Target, VOC domain-containing protein: MNMNYFVVGTNDMRASRAFYDAFFEGAGLQSMSPSDRMTYWLGENFAFAVAIPFDEKPATNGNGTMVGFCVGRDDVERMHRLALELGGTCEGAPGQRGPKFSAYVRDLDGNKLCLSD

Starting nanobody, numbered sequentially along the chain: DVQLVESGGGLVQAGGSLRLSCAASGFTLSDNNMYWGRQAPGKGREWVSGILVLFGEFVYASSVKGRFTISRDNAKNTLYLQMNNLKPEDTALYYCAKAKGKTLIIVYWGQGTQVTVSS

A model of the two together, with the target as the first chain:
Amino acid sequence: MNMNYFVVGTNDMRASRAFYDAFFEGAGLQSMSPSDRMTYWLGENFAFAVAIPFDEKPATNGNGTMVGFCVGRDDVERMHRLALELGGTCEGAPGQRGPKFSAYVRDLDGNKLCLSD
Amino acid sequence: DVQLVESGGGLVQAGGSLRLSCAASGFTLSDNNMYWGRQAPGKGREWVSGILVLFGEFVYASSVKGRFTISRDNAKNTLYLQMNNLKPEDTALYYCAKAKGKTLIIVYWGQGTQVTVSS
């Protein structure tokens, strides 16, 4: 059993798409969408997606929820800095945490992301 | 043996239309994520459209959305790409690809069919 993809909510698809298009630039992900309510960034063996909630109620980020990305060590620092430049929020500066070098940010909707090697 | 055989490419004037086919054998097409990709001369490969079976969604790259339509005929085990309002920048080798079931892992590619759009 493998995890295929994860979907996080957004309240502003245009802004969220602009954030993640820039955030994933150079990471080998290509955006594709089925509608104006959802956008996927497709990698070789996974996808990340943002969506306006199916029930059309405001999206929330869920307390205790986080999406982790495995990236190279240099990309942990680069993508953390990039997320802040794009209007995101720092939730943990790049640093060693046990066996992993990691950083934490929130996107424009408050969804928490982890970047680790 | 899994096989993917593309057809329907050719030379067409800008503004014209083509319909590509991808005949699949050795597996059930409707059980697998399926994609159309393309590669223009001197450029990297890009995904054009796909069918994501888990949610029954058809997805498109922004460059082709509104002009291209992916579809399938399960009885013929065949994937299609209807391409309308073709532009010279759509000139490429078009290929279909099969994922491993409902995952995003691509495990087979077709040989491709050439599409050339003249101005």

All structures and binding outcomes were predicted computationally rather than measured.

## Mutant 1: L104F

L104F, in CDR3, gave a better predicted binder than the starting nanobody. The leucine had rested against target N45, F46 and A47. Phenylalanine gave up N45 but added target N4, Y5, Y40 and L42, and its backbone formed a hydrogen bond with N4. Elsewhere, binder Y35 gained contact with target M32 and L42, and binder W47 with M32. The larger ring probably filled this aromatic, hydrophobic patch more completely. This mutant became the parent.

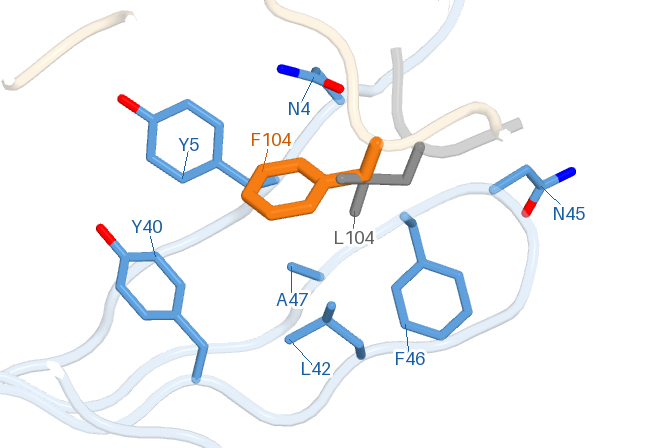
L104F beside target N4, Y5, Y40, L42 and F46, with the old side chain in gray, the new one in orange and target residues in blue. Dashes in these pictures mark polar contacts in a single prediction; a bond that most other predictions lack is treated as absent in the text.

## Mutant 2: F104Y

With F104Y, predicted binding was about the same as the parent's. Tyrosine lost contact with target Y5 and Y40, picked up N45 and still hydrogen-bonded to N4, though no longer through its backbone. Binder K65 gained a hydrogen bond to the backbone of target S35, while binder W47 lost target L42. These changes may have offset one another, and F104 was retained.

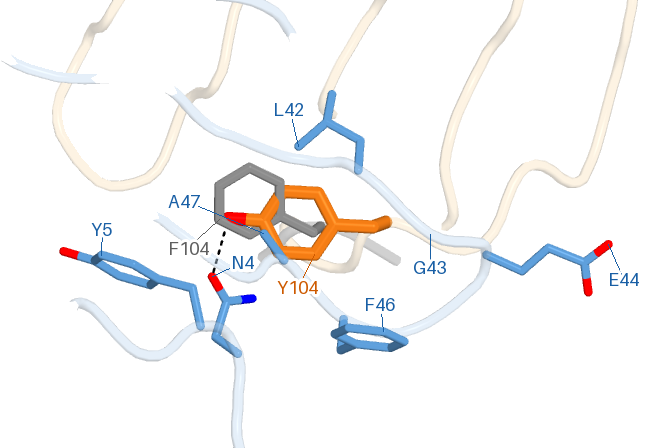
F104Y with target N4, Y5, L42, F46 and A47.

## Mutant 3: E57W

The CDR2 mutation E57W produced a far poorer predicted binder. In the parent, glutamate lay against target P34 and Y40 and hydrogen-bonded to Y40. The mutant could not be placed reliably on the target, so its contacts were unknown. Replacing a carboxylate with a bulky indole plausibly removed that bond and crowded the site. E57 was kept.

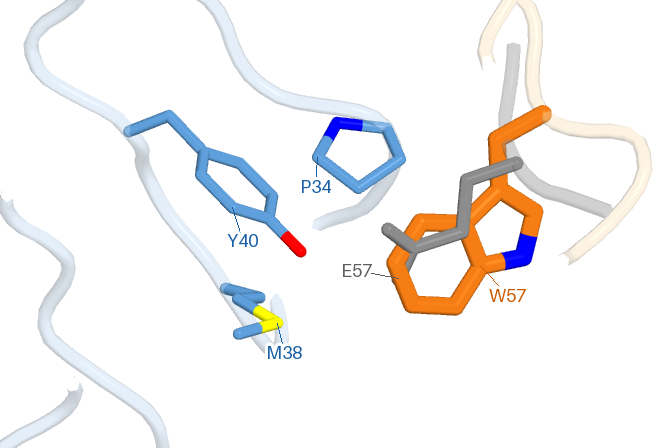
E57W near target P34, M38 and Y40.

## Mutant 4: V59G

V59G, also in CDR2, was a much poorer predicted binder and was discarded. Valine had been nestled among target M32, S33, P34 and Y40, and its binder neighbor Y60 formed a backbone-to-backbone hydrogen bond with S33. No dependable bound structure emerged for the mutant. Glycine would be expected to empty this nonpolar site and might also loosen the adjacent backbone.

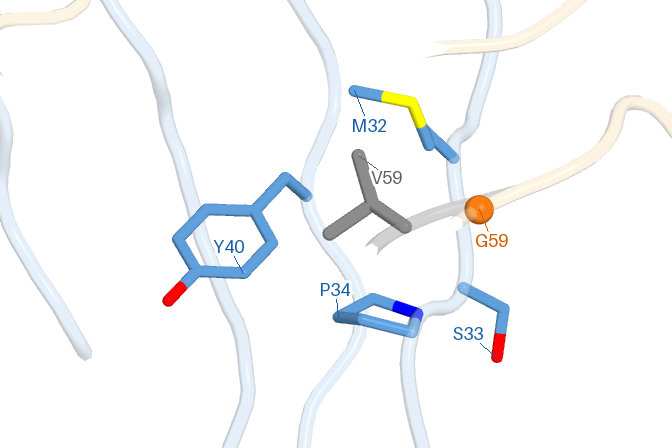
V59G with target M32, S33, P34 and Y40.

## Mutant 5: L52F

Introducing L52F into CDR2 made the nanobody a better predicted binder. Whereas leucine had touched only target Y40, phenylalanine reached both Y40 and L42. These strand residues offer an aromatic and aliphatic surface, which the broader ring probably covered more fully. L52F was carried forward with L104F in the new parent.

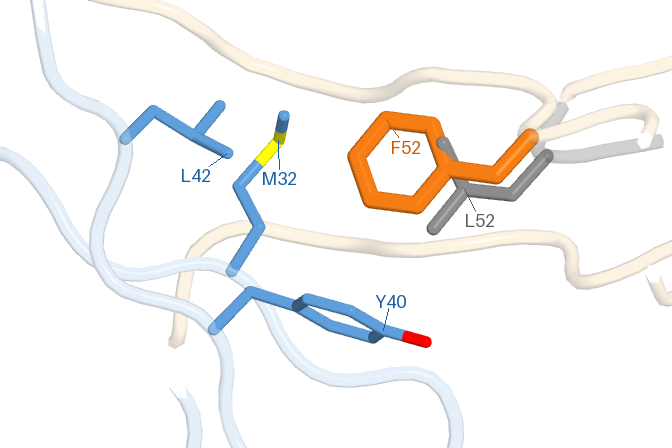
L52F alongside target M32, Y40 and L42.

## Mutant 6: V59Y

A far poorer predicted binder resulted from V59Y, and the parent was unchanged. Valine's contacts with target M32, S33, P34 and Y40 could not be compared with those of tyrosine, because the mutant's position on the target was uncertain. The phenol ring was probably too large for a site where the two backbones ran close together.

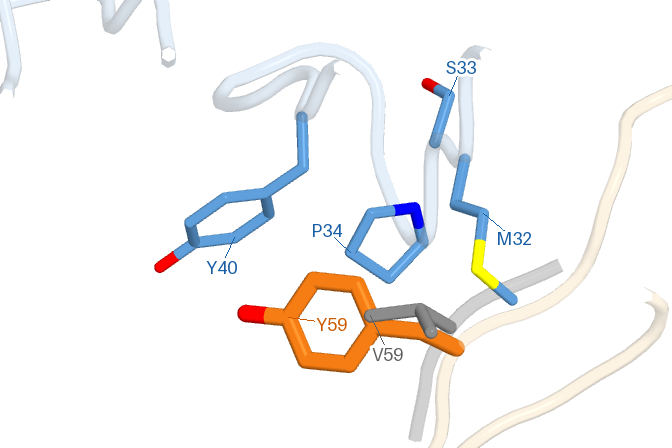
V59Y next to target M32, S33, P34 and Y40.

## Mutant 7: V59I

V59I yielded a much poorer predicted binder and was not adopted. Like valine, isoleucine contacted target M32, S33, P34 and Y40. Binder K65 gained a hydrogen bond to target S33, and binder I106 a backbone-to-backbone bond with target E44, but binder Y35 lost target M32. The extra carbon may have nudged the interface out of its preferred fit, although the contacts alone did not explain so large a decline.

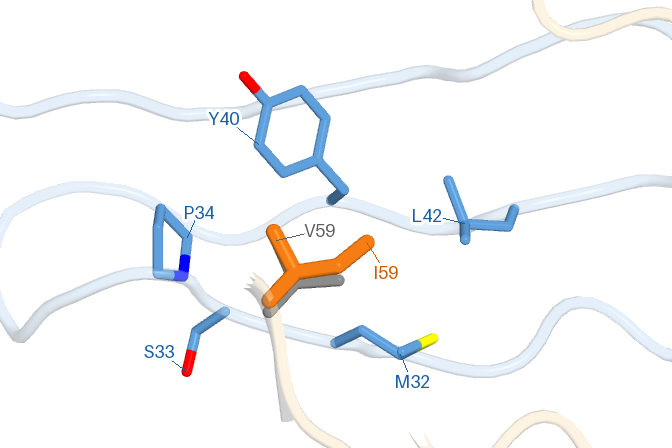
V59I with target M32, S33, P34, Y40 and L42.

## Mutant 8: K102G

The CDR3 mutant K102G was neither a better nor a poorer predicted binder than the parent. Lysine had hydrogen-bonded to target N4 through its backbone, and glycine did the same. The long, charged side chain therefore seemed to contribute little. The parent kept K102.

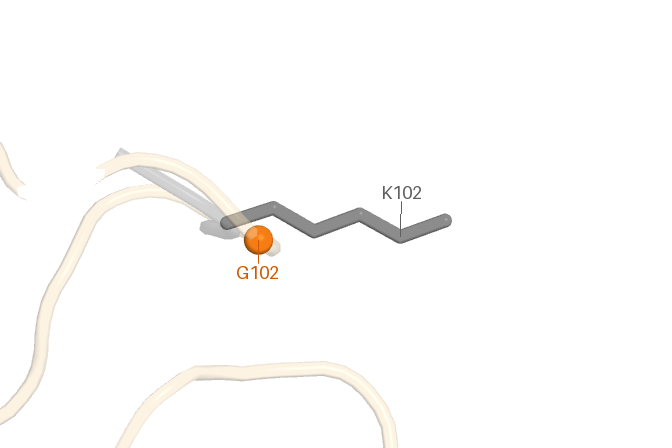
K102G, with no target residue close enough to be drawn.

## Mutant 9: V59N

With V59N, the nanobody became a far poorer predicted binder, and valine was retained. The modelled complex was too uncertain to show whether any contact with target M32, S33, P34 or Y40 survived. Asparagine is close to valine in size, but its polar amide presumably made a poor partner for the methionine, proline and aromatic surfaces around this position.

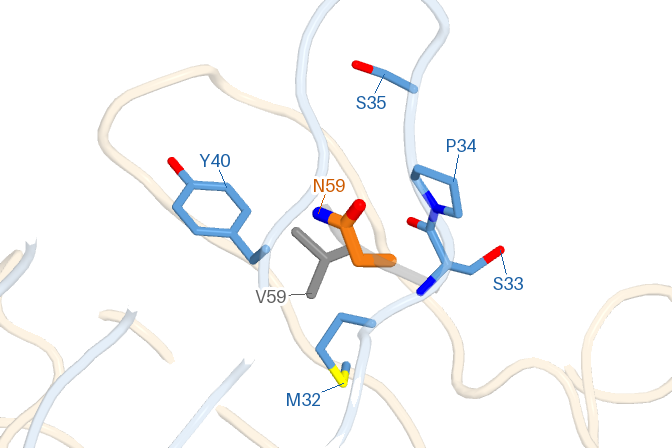
V59N near target M32, S33, P34, S35 and Y40.

## Mutant 10: F104Y

F104Y, now made in the parent carrying F52, gave a poorer predicted binder and was set aside. Both rings contacted target N4, Y5, L42, F46 and A47, and both residues made a backbone hydrogen bond to N4. Binder K102, however, lost its own backbone bond to N4. The hydroxyl may have slightly displaced CDR3, though the contacts gave no firm explanation. It brought no predicted benefit in either parent.

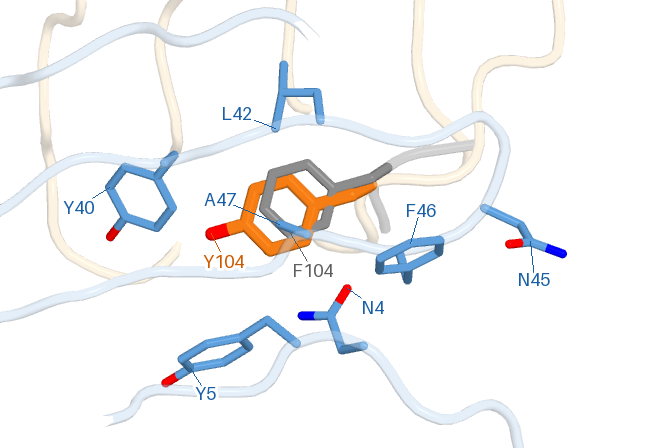
F104Y among target N4, Y5, Y40, L42, F46 and A47.

## Mutant 11: F58R

F58R, in CDR2, was a poorer predicted binder than the parent. Phenylalanine and arginine each only grazed target S33 and P34, so direct contacts did not account for the result. One possibility is that the ring helped support the binder segment bearing E57 and V59. F58 stayed in place.

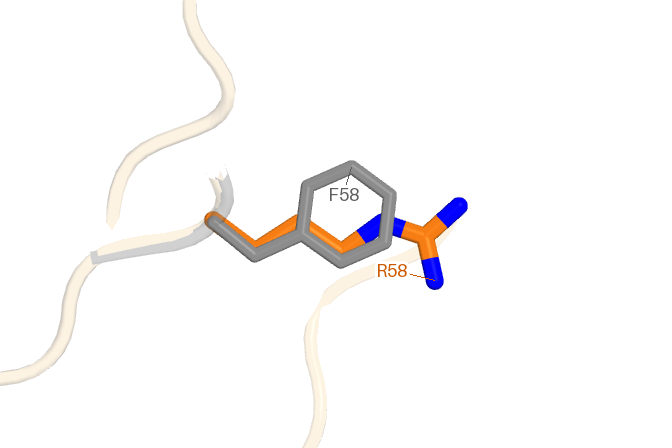
F58R, with no target residue near enough to be shown.

## Mutant 12: F55Q

The CDR2 mutation F55Q led to a better predicted binder. In this parent, phenylalanine made only glancing contact with target Y5, whereas glutamine settled against it. A flexible, polar side chain may have suited this spot by fitting against the tyrosine while tolerating exposure to water. F55Q joined L52F and L104F in the parent.

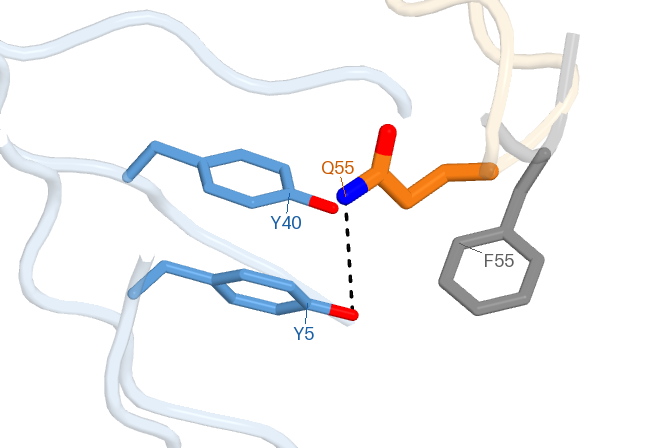
F55Q beside target Y5 and Y40.

## Mutant 13: V59I

Repeated in the parent carrying Q55, V59I again gave a far poorer predicted binder and was dropped. Isoleucine preserved valine's contacts with target M32, S33, P34 and Y40, but binder Y35 once more lost target M32. The recurrence suggested that even a little added bulk at position 59 disturbed neighboring packing.

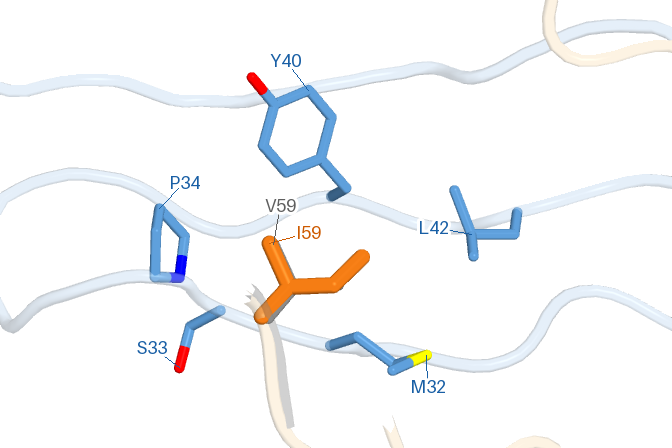
V59I among target M32, S33, P34, Y40 and L42.

## Mutant 14: K102S

K102S left predicted binding essentially unchanged. The CDR3 lysine scarcely reached target N4 in this parent, while serine formed a backbone hydrogen bond to it. Together with K102G, this suggested that neither the side chain nor that bond mattered much. The mutation was not carried forward.

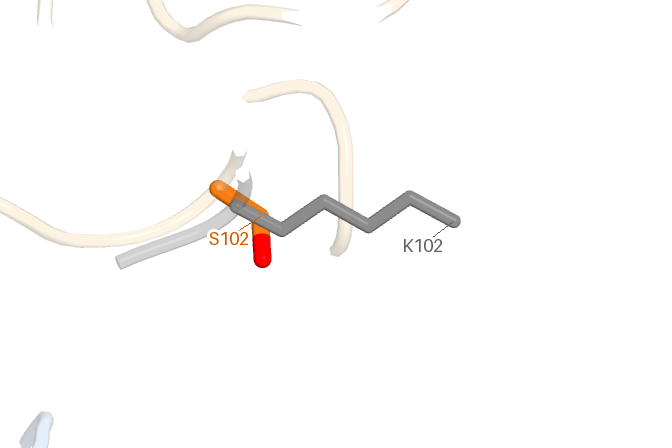
K102S, with no target residue within drawing distance.

## Mutant 15: F104Q

F104Q made the nanobody a much poorer predicted binder, so the parent was retained. Phenylalanine had spanned target N4, Y5, L42, F46 and A47, with a backbone hydrogen bond to N4, but no trustworthy binding arrangement was obtained with glutamine. A smaller, polar side chain probably could not replace the ring against this largely hydrophobic patch.

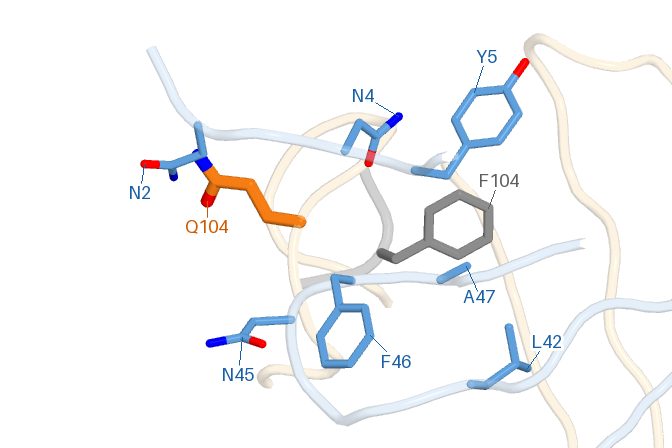
F104Q laid onto the parent's pose, with target N4, Y5, L42, F46 and A47.

## Mutant 16: F52W

A poorer predicted binder came from F52W in CDR2. Tryptophan contacted target Y40 and L42, as phenylalanine had, but the surrounding packing thinned: binder Y35 lost target M32, binder W47 lost target L42, and binder V59 lost target Y40. Binder K65 gained a hydrogen bond to the backbone of target S35, and binder F104 reached target N45, apparently without compensating. The larger indole may have wedged neighboring surfaces apart. F52 was kept.

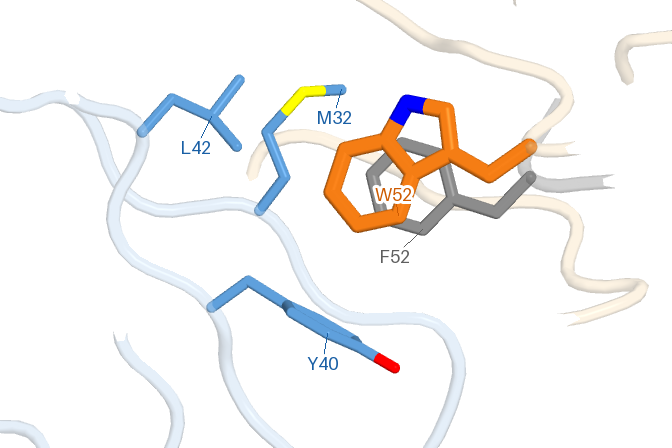
F52W with target M32, Y40 and L42.

## Final design and target preferences

The best design overall was L52F+F55Q+L104F, a far better predicted binder than the starting nanobody. Its interface was modelled with moderate confidence.

Final sequence: DVQLVESGGGLVQAGGSLRLSCAASGFTLSDNNMYWGRQAPGKGREWVSGIFVLQGEFVYASSVKGRFTISRDNAKNTLYLQMNNLKPEDTALYYCAKAKGKTFIIVYWGQGTQVTVSS

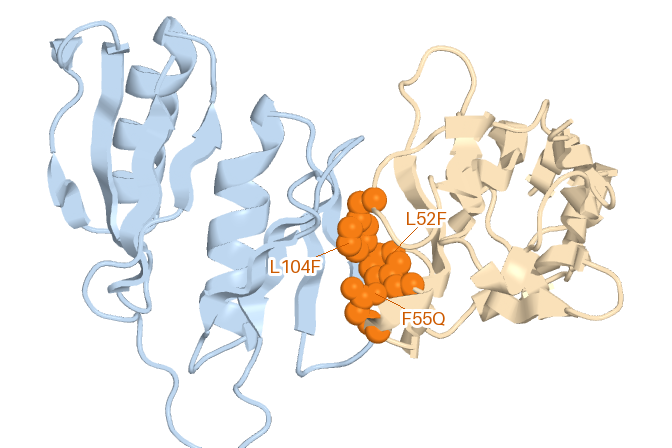
The final complex, with the target in pale blue, the binder in pale orange and side chains that differ from the start as orange spheres.

The predictions favored closely fitted nonpolar side chains against the target's strands and adjoining loops. Phenylalanine suited binder position 104, facing target N4, Y5, L42, F46 and A47, and position 52, facing target Y40 and L42. Valine was the only tolerated residue of those tried at binder position 59, against target M32, S33, P34 and Y40. Polar residues were preferred nearby, with binder E57 hydrogen-bonded to target Y40 and binder Q55 resting against target Y5.

Several unmutated binder residues completed the modelled interface. Y35 and W47 covered target M32 and L42, and I105 met target N45. Backbone hydrogen bonds linked binder R45 and W47 to target Q30, and binder Y60 to target S33.

On the binder, the predictions argued against shrinking, enlarging or adding polarity to V59, against tryptophan at 52 or 57, and against glutamine at 104, where tyrosine was at best neutral. They also favored F58 over arginine despite its marginal contact, whereas position 102 accepted lysine, glycine or serine about equally.